# Minibinder design against a bacterial Dps protein

The target is a bacterial protein of the Dps family, whose members typically store iron and protect DNA during stress.

Target sequence: METVKKMNSYLADLAVMNVKLHNLHWNVVGKQFVSIHKFTEELYEDLFEKYDAVAEELKMLGEIPASTMVEYLKITDVKEESPRAFTVEEVLDHLVSDLNILKTKALHIRKSASEEDSFAVANMMEDHSSEYNKNLWFLKAMLAA

Starting binder, 82 residues: SKLGLSEEEQMDEIAKLVKKFAKENLEPGSEEEYEQLMKKELKENGFIIDENKPADKYLMKIVMHFVFFFLELARQELEDNQ

The predicted pose of the binder on its target:
Amino acid sequence: METVKKMNSYLADLAVMNVKLHNLHWNVVGKQFVSIHKFTEELYEDLFEKYDAVAEELKMLGEIPASTMVEYLKITDVKEESPRAFTVEEVLDHLVSDLNILKTKALHIRKSASEEDSFAVANMMEDHSSEYNKNLWFLKAMLAA
Amino acid sequence: SKLGLSEEEQMDEIAKLVKKFAKENLEPGSEEEYEQLMKKELKENGFIIDENKPADKYLMKIVMHFVFFFLELARQELEDNQ
């Protein structure tokens, strides 16, 4: 099913984002360290809850979710970063890019799920997209500061 | 209420309120105190936050991260100008 393929692609991004957000969370440097440290923590906790929820929706559709790091790395569109120090601006830029990837995939799943009458999935993706919009808007405001 | 504004326009108005709030509330306080003051500011400007609605609860969580980011920025500029 088209929706299932899209959900596994999105699941891979969510899984890889958990590791990437920890890299950013640990390694951000700068005067706004504390707020970015807390925000990235909030974000990786939120995205990990989304990761579990998406996999459980796949299970309810009768599917076995993609669930190995090897598979995730093959299909993710999220680009990993080498461990290093990141400025606050670098962290914010990465988050904008990666949340746009997640938002785009959530919207594609929502459309496909609606066409297939998978309304529980479509509703979940509407909620995810709304949350990404709020995050992206605030990130852009932080970058403009 | 800010009826007639797109979602993006509403978020822009909230961002302006948060930036102003941060500059006006530089005195140290607990996170809970800042959250209550920010909720009051939002309400006074027509933004009704219903904590029983998951979307509004999420929005408020994000708003508070924004508040603390700008508080840190404003406090640092004050120190740099001494």
């Amino acid at each position: 099913m088209e929706t299932v393929k899209k959900m596994n692609s999105y699941l891979a991004d969510l899984a890889v984002m958990n590791v990437k957000l920890h890299n950013l969370h640990w390694n951000v440097v700068g005067k706004q360290f504390v707020s970015i440290h807390k925000f990235t923590e909030e974000l990786y906790e939120d995205l990990f809850e989304k990761y579990d929820a998406v996999a459980e929706e796949l299970k309810m559709l009768g599917e076995i979710p993609a669930s190995t790091m090897v598979e995730y790395l093959k299909i993710t569109d999220v680009k990993e970063e080498s461990p290093r120090a990141f400025t606050v601006e670098e962290v914010l830029d990465h988050l904008v890019s990666d949340l746009n990837i997640l938002k785009t995939k959530a919207l594609h799943i929502r459309k496909s799920a609606s066409e297939e009458d998978s309304f529980a999935v479509a509703n979940m993706m509407e909620d995810h997209s709304s949350e990404y919009n709020k995050n992206l808007w605030f990130l852009k405001a932080m970058l403009a500061a | 209420s800010k009826l007639g504004l797109s979602e993006e326009e509403q978020m822009d108005e909230i961002a302006k309120l948060v930036k102003k709030f941060a500059k006006e509330n530089l005195e140290p306080g607990s996170e809970e105190e800042y959250e209550q003051l920010m909720k009051k500011e939002l309400k006074e400007n027509g933004f009704i936050i219903d904590e029983n609605k998951p979307a509004d609860k999420y929005l408020m969580k994000i708003v508070m991260h924004f508040v603390f980011f700008f508080l840190e920025l404003a406090r640092q500029e004050l120190e740099d100008n001494q």

The site is mostly helical and spans two stretches of the target, Lys31 to Asp46 and Glu131 to Ala145. Nonpolar side chains, including Phe39, Trp137, Phe138 and Met142, lie among charged and polar ones. The starting binder lays its helix 3 across both stretches, while its helix 1 meets target Trp137. All structures and binding effects here are computed, not measured, and may be mistaken.

Design 1. With p.Tyr58Asn, p.His65Trp and p.Glu72His in place, predicted binding is far weaker than for the starting binder. Originally, Tyr58 hydrogen-bonds to target Asn135, His65 rests against target Lys38, Phe39 and Glu42, and Glu72 hydrogen-bonds to target Ser35. The variant cannot be placed reliably on the target, so its contacts are unknown and no single swap can be blamed. The starting binder stays.

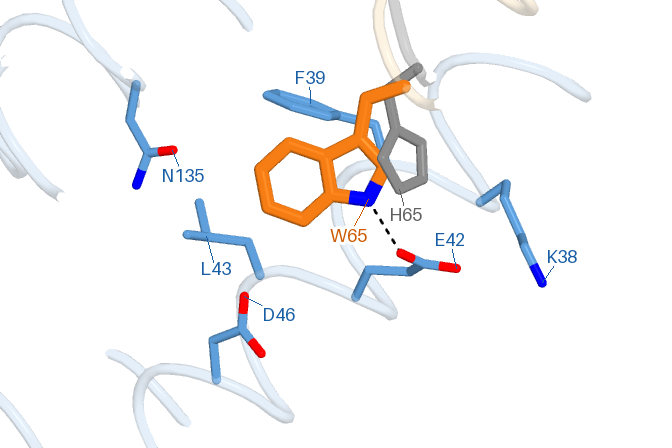
The p.His65Trp swap, old side chain in gray and new in orange, with target residues including Lys38, Phe39 and Glu42 in blue. Dashes in these pictures mark polar contacts in a single prediction; the description keeps to bonds found in a majority of the models.

Design 2. Incorporating p.Pro54Lys and p.Phe66Met is predicted to boost affinity. In helix 3, Lys54 only grazes target Asp127 and Glu131, where proline had no lasting contact. Met66 keeps the phenylalanine's contacts with target Phe138 and Ala141 but trades Met142 for Trp137, and binder Tyr58 gains a hydrogen bond to target Asp46. Flexible methionine may settle better among the aromatic rings, though the swaps cannot be separated. Both are carried forward.

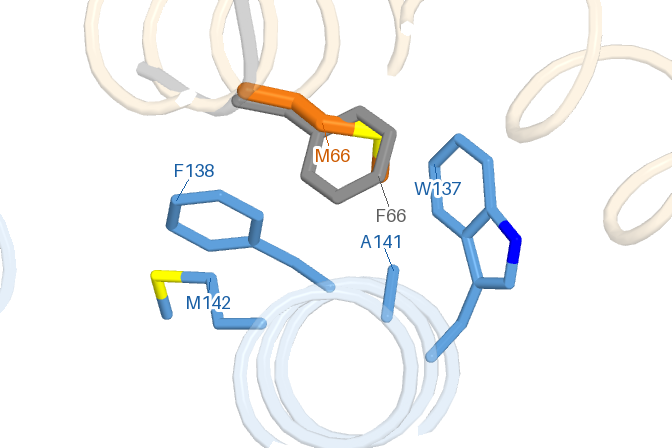
The p.Phe66Met swap with target Trp137, Phe138, Ala141 and Met142.

Design 3. Bottom line on p.His65Val, p.Met66Ile and p.Leu73His: much poorer predicted binding. Val65 touches only target Phe39, where histidine also reached Lys38, Glu42 and Phe138. Ile66 gives up target Trp137 and Ala141 for Met142, and His73 settles against target Ala145. The β-branched side chains may lack the necessary reach, and they also suit a helix less well. Design 2 remains the best design so far.

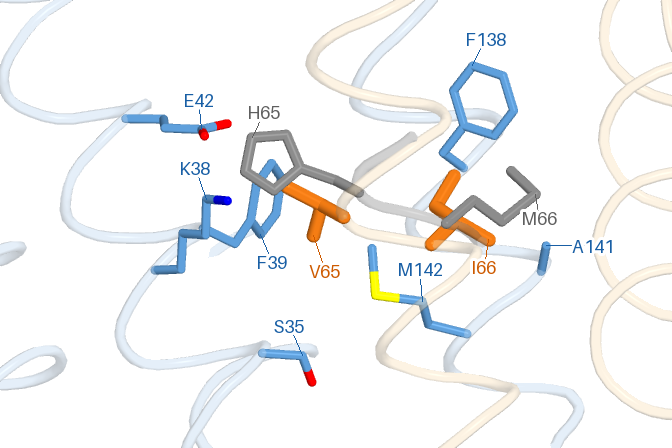
The p.His65Val and p.Met66Ile swaps with target Lys38, Phe39, Glu42, Phe138 and Met142.

Design 4. For this binder, p.Phe70Glu is predicted to be roughly binding-neutral. Phe70 leans on target Ala145, while glutamate only brushes it and Met142. Exchanging a ring for a charge at so little cost suggests a position on the rim of the interface. The swap is not kept.

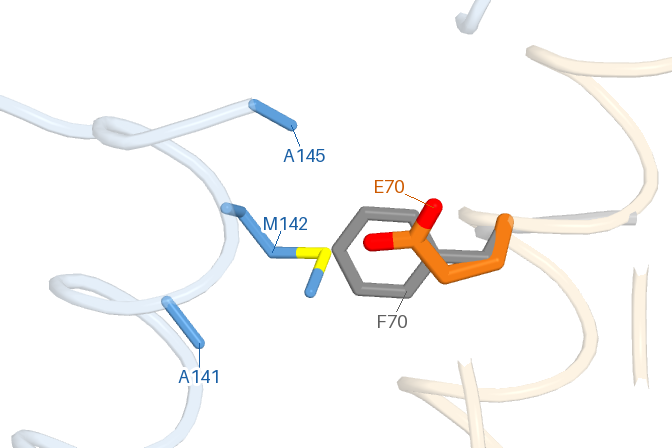
The p.Phe70Glu swap with target Ala141, Met142 and Ala145.

Design 5. With p.Tyr58Asn alone in place, modelled binding is far weaker than for the best design so far. Tyrosine lies against target Glu131 and Lys134 and hydrogen-bonds to Asp46 and Asn135, bridging the two stretches of the site. Asparagine hardly reaches Glu131, probably being too short to do either job. This swap could by itself account for much of the loss in design 1. Tyr58 stays.

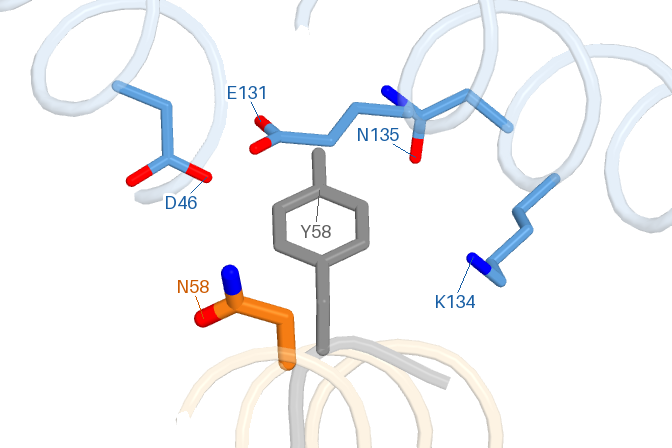
The p.Tyr58Asn swap with target Asp46, Glu131, Lys134 and Asn135.

Design 6. Incorporating p.Tyr58Glu and p.Met66Phe is expected to reduce affinity sharply. Glu58 loses the tyrosine's hydrogen bonds and brings a negative charge close to target Asp46 and Glu131. Phe66, the original residue, returns from target Trp137 to Met142. Charge repulsion and the missing tyrosine are plausible causes, but the reversion may contribute. Neither swap is kept.

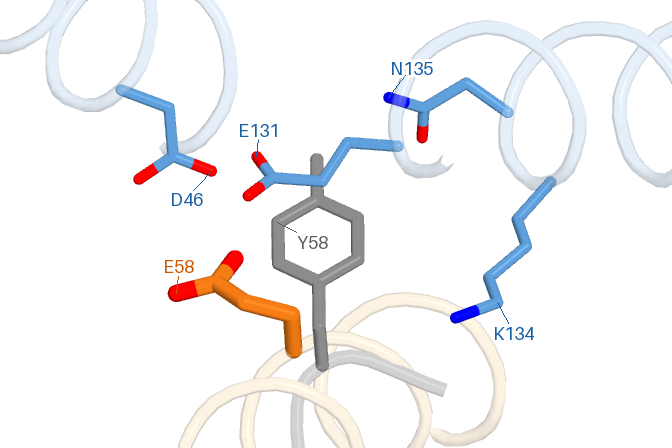
The p.Tyr58Glu swap with target Asp46, Glu131, Lys134 and Asn135.

Design 7. Bottom line on p.His65Leu: improved predicted binding. Leucine touches the same target residues as histidine, namely Lys38, Phe39, Glu42 and Phe138, so the gain probably lies in the quality of the fit. A nonpolar side chain suits the phenylalanine rings and the hydrocarbon stems of lysine and glutamate, and it buries no polar atoms. Leu65 joins Lys54 and Met66 in the best design so far.

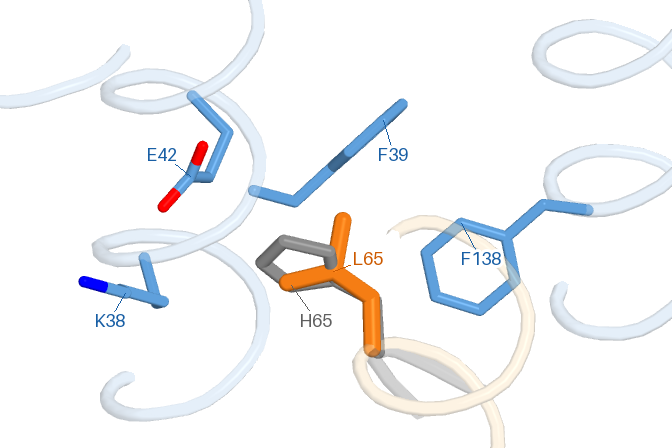
The p.His65Leu swap with target Lys38, Phe39, Glu42 and Phe138.

Design 8. For this binder, p.Asp12Glu with p.Glu72Ile makes little difference to predicted binding. Position 12 in helix 1 only skims target Trp137 with either acid. Ile72 stays against target Gln32 but cannot form the glutamate's hydrogen bonds to Ser35. Those bonds may be worth little, or new contacts may offset them, such as binder Phe68 against target Lys38. Neither swap is carried forward.

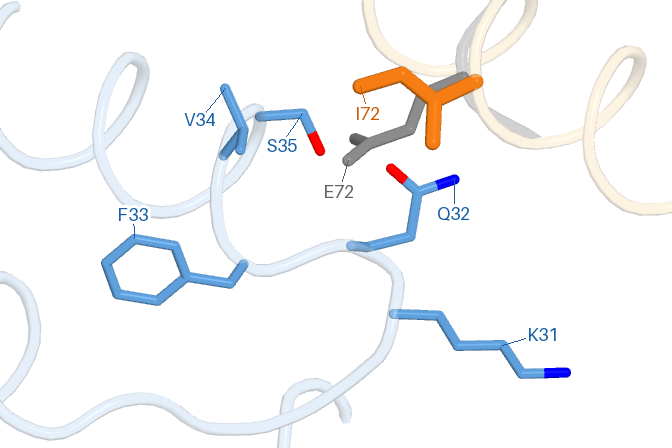
The p.Glu72Ile swap with target Lys31, Gln32, Val34 and Ser35.

Design 9. With p.Ile14Tyr and p.Phe69Gln in place, computed binding is far weaker than for the best design so far. Tyr14, like isoleucine, lies against target Trp137. Phe69 spans target Gln32, Ser35, Phe138, Met142 and Ala145, of which glutamine retains only Ser35 and Met142. Losing that broad nonpolar cover could be costly, but this design cannot tell the swaps apart. Both are dropped.

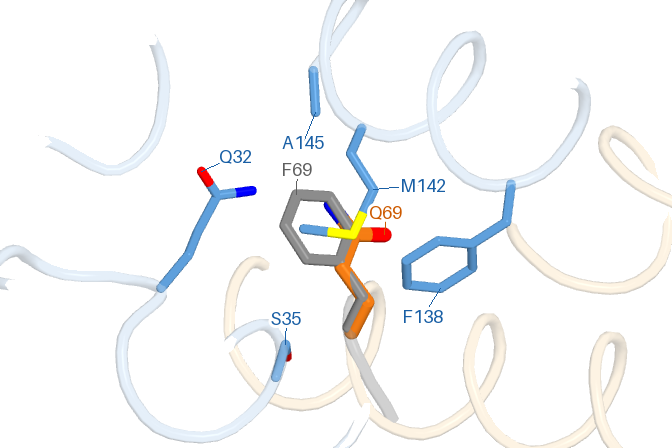
The p.Phe69Gln swap with target Gln32, Ser35, Phe138, Met142 and Ala145.

Design 10. Incorporating p.Met11Phe is predicted to reduce affinity. The new ring in helix 1 adds contact with target Lys134 while preserving the packing and backbone hydrogen bond to Trp137. However, binder Val63 leaves Trp137, and binder Lys61 loses its salt bridges to target Glu42 and Asp46. The stiffer side chain may nudge helix 3 out of place. Design 7 remains the best design so far.

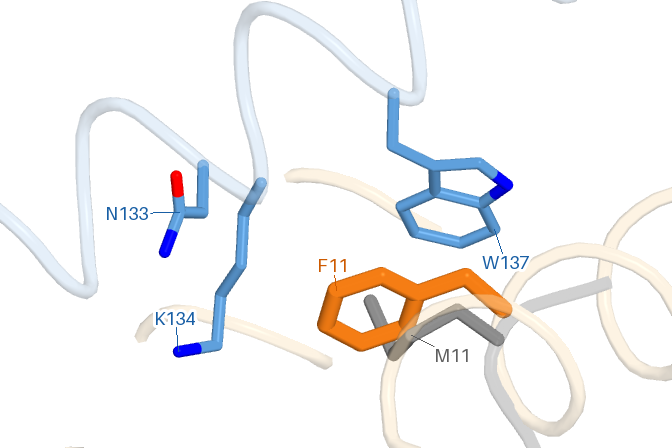
The p.Met11Phe swap with target Asn133, Lys134 and Trp137.

Design 11. Bottom line on p.Ala15Asn: poorer predicted binding. Alanine sits against target Trp137, whereas asparagine makes only glancing contact with it and Ala141. Binder Met66 also loses touch with Ala141. The amide seems to give up a close fit without finding a hydrogen-bond partner in return, and it is not kept.

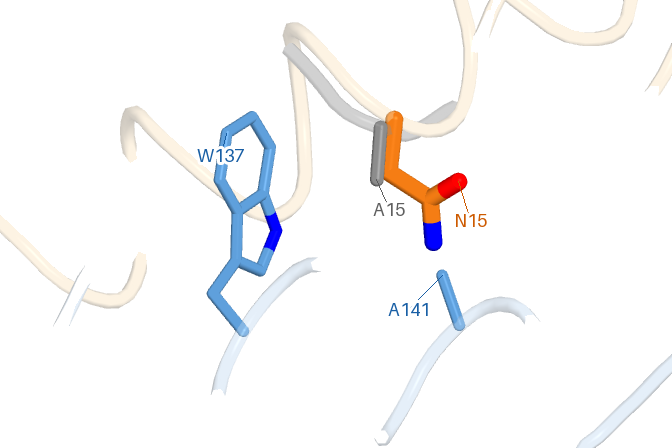
The p.Ala15Asn swap with target Trp137 and Ala141.

Design 12. For this binder, p.Leu59Trp is expected to hinder binding. Tryptophan meets the same target residues as leucine, Lys134 and Trp137, while binder Val63 slips off Trp137 and binder Lys61 loses target Asp46. The extra bulk probably crowds a space that leucine already fills. Leu59 stays.

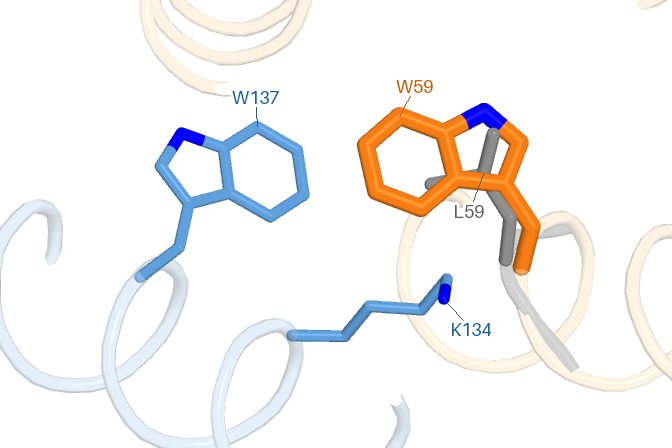
The p.Leu59Trp swap with target Lys134 and Trp137.

Design 13. With p.Asp80Glu in place, predicted binding is about the same as for the best design so far. Either acid at the end of helix 3 forms a salt bridge with target Lys31, whose flexible side chain can presumably adjust to the extra length. Asp80 is retained.

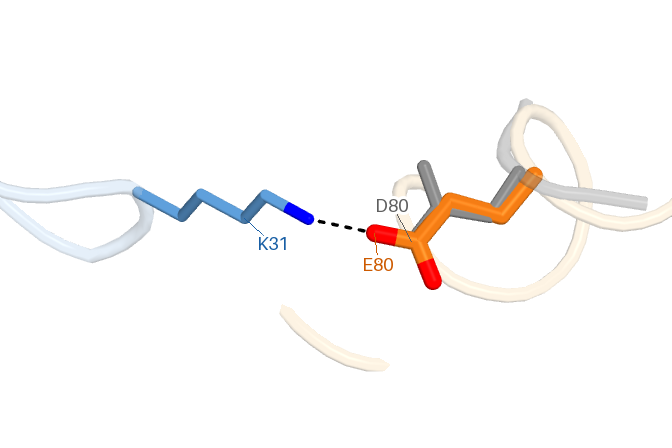
The p.Asp80Glu swap with target Lys31.

Design 14. Incorporating p.Lys61Gln, p.Leu65Tyr and p.Phe69Leu is predicted to reduce affinity greatly. Gln61 forfeits the salt bridges to target Glu42 and Asp46. Tyr65 keeps the leucine's neighbors and adds a hydrogen bond to Glu42, while Leu69 touches only target Ala141 and Met142. Lost charge pairing, crowding at 65 and thinner cover at 69 could each play a part. None of the swaps is kept.

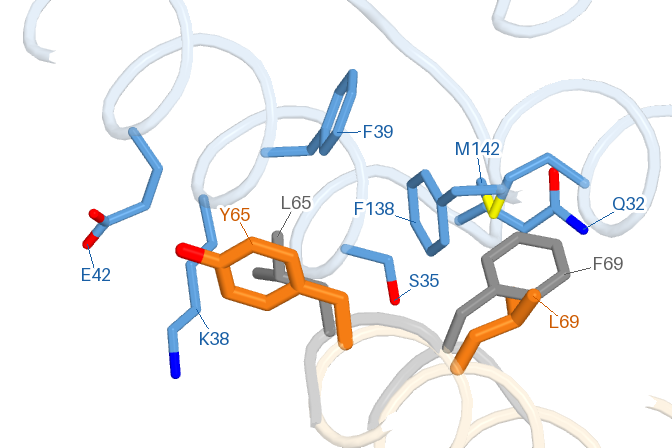
The p.Leu65Tyr and p.Phe69Leu swaps with target Ser35, Phe39, Glu42, Phe138 and Met142.

Design 15. Bottom line on p.Ile14Tyr alone: much poorer predicted binding. Isoleucine rests on target Trp137, but here tyrosine scarcely touches it, and binder Met11 loses its backbone hydrogen bond to that residue. The large ring may disturb the seating of helix 1. Since this swap is so costly by itself, design 9 says little about Gln69. Ile14 stays.

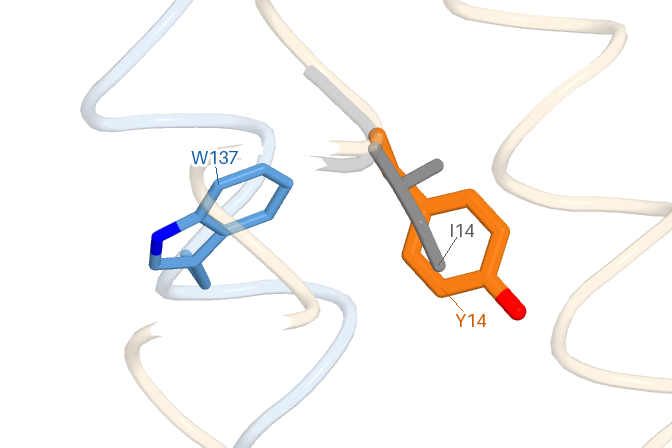
The p.Ile14Tyr swap with target Trp137.

Design 16. For this binder, the combination of p.Met11Phe, p.Ala15Thr and p.Tyr34Lys is predicted to help binding. Phe11 again adds target Lys134 to its Trp137 contacts, and Thr15 replaces the alanine's simple packing with a hydrogen bond to Trp137. Position 34, in helix 2, has no persistent target contact before or after. Phe11 alone was unfavorable, so its companions seem to compensate for it or change its fit, though neither is tested separately. Binder Lys61 loses its salt bridges here too, so they appear dispensable. All three swaps enter the best design so far.

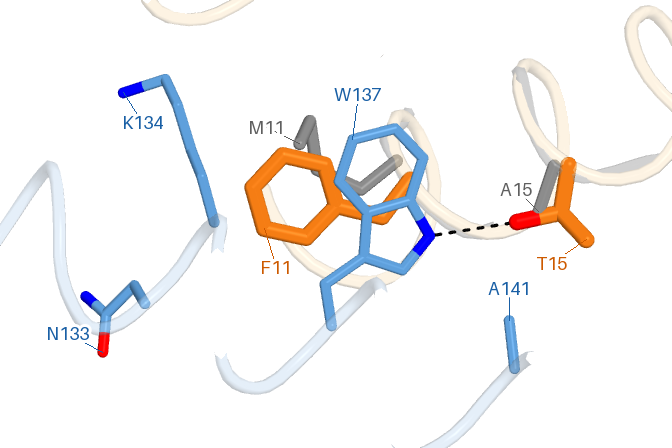
The p.Met11Phe and p.Ala15Thr swaps with target Asn133, Lys134, Trp137 and Ala141.

Design 17. With p.Leu65Asn and p.Leu73Gln in place, modelled binding is weaker than for the best design so far. Asn65 hydrogen-bonds to target Glu42 and still meets Phe138, but no longer covers Lys38 or Phe39. Gln73 loosens the leucine's contact with target Gln32. The new hydrogen bond apparently does not repay the lost nonpolar packing, and both leucines stay.

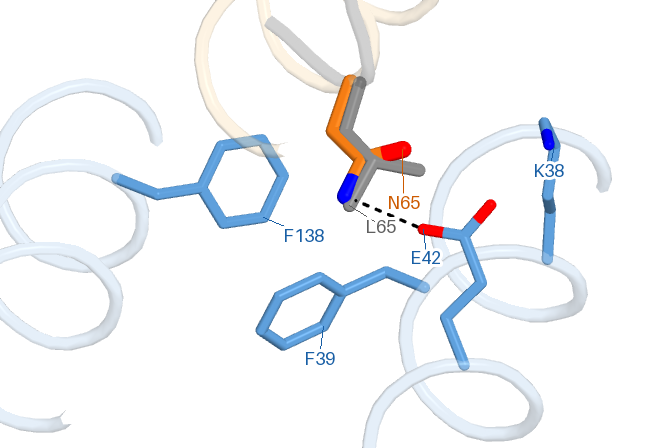
The p.Leu65Asn swap with target Lys38, Phe39, Glu42 and Phe138.

Design 18. Incorporating p.Lys54Gly and p.Phe70Ile is expected to reduce affinity. Gly54 loses a faint contact with target Glu131, and Ile70 shifts from target Ala145 to Met142. Binder Ile62 and Phe69 both leave target Phe138. Because position 70 tolerated glutamate earlier, glycine loosening helix 3 is a plausible cause, though isoleucine may also disturb its neighbors. Neither swap is kept.

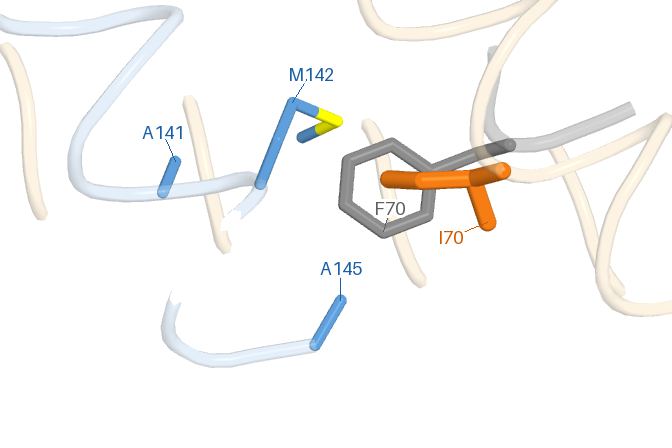
The p.Phe70Ile swap with target Ala141, Met142 and Ala145.

Design 19. Bottom line on p.Tyr58His, p.Phe69Tyr and p.Leu73Ser: far poorer predicted binding. His58 still lies against target Glu131 and Lys134 but lacks the hydrogen bonds to Asp46 and Asn135. Tyr69 moves off target Phe138 and Ala145 toward Ile36, and Ser73 exchanges packing for a hydrogen bond with target Gln32. The loss fits the earlier sensitivity of position 58, although any of the swaps may contribute. All are dropped.

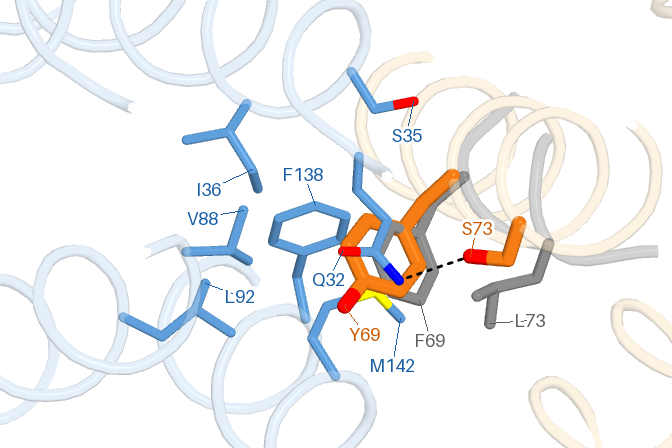
The p.Phe69Tyr and p.Leu73Ser swaps with target Gln32, Ser35, Ile36, Phe138 and Met142.

The best design overall is design 16, which has a confidently modelled interface and is predicted to bind far better than the starting binder. It carries p.Met11Phe, p.Ala15Thr, p.Tyr34Lys, p.Pro54Lys, p.His65Leu and p.Phe66Met.

Final sequence: SKLGLSEEEQFDEITKLVKKFAKENLEPGSEEEKEQLMKKELKENGFIIDENKKADKYLMKIVMLMVFFFLELARQELEDNQ

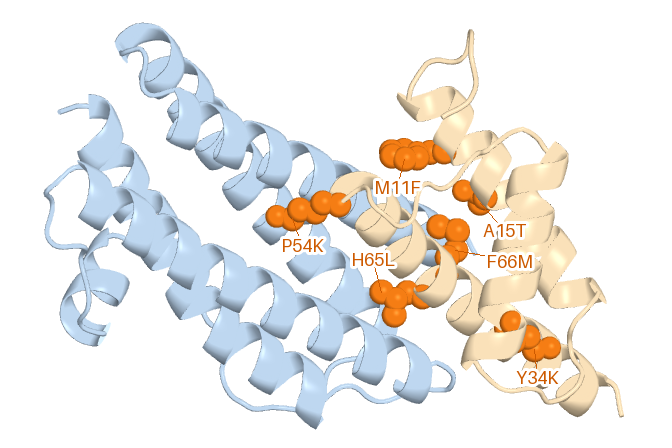
The final complex, target in pale blue and binder in pale orange, with side chains that differ from the start as orange spheres.

Against this target, the predictions favor a helix with a nonpolar face over target Phe39, Phe138 and Met142. Leucine at binder position 65 has the most direct support, while Met66 and Phe69 make broad contacts but are tested only alongside other swaps. Position 58 favors tyrosine, whose ring and hydroxyl together reach target Asp46, Glu131, Lys134 and Asn135. Around target Trp137, the models prefer moderately sized aliphatic side chains at binder positions 14 and 59, and accept Phe11 in the company of Thr15 and Lys34. Binder positions 12, 70, 72 and 80 appear more forgiving.

The predictions argue against shorter or acidic side chains at binder position 58, bulky rings at 14 or 59, and asparagine at 15. Less directly, they discourage giving up nonpolar packing at 65, 69 or 73 for polar contacts.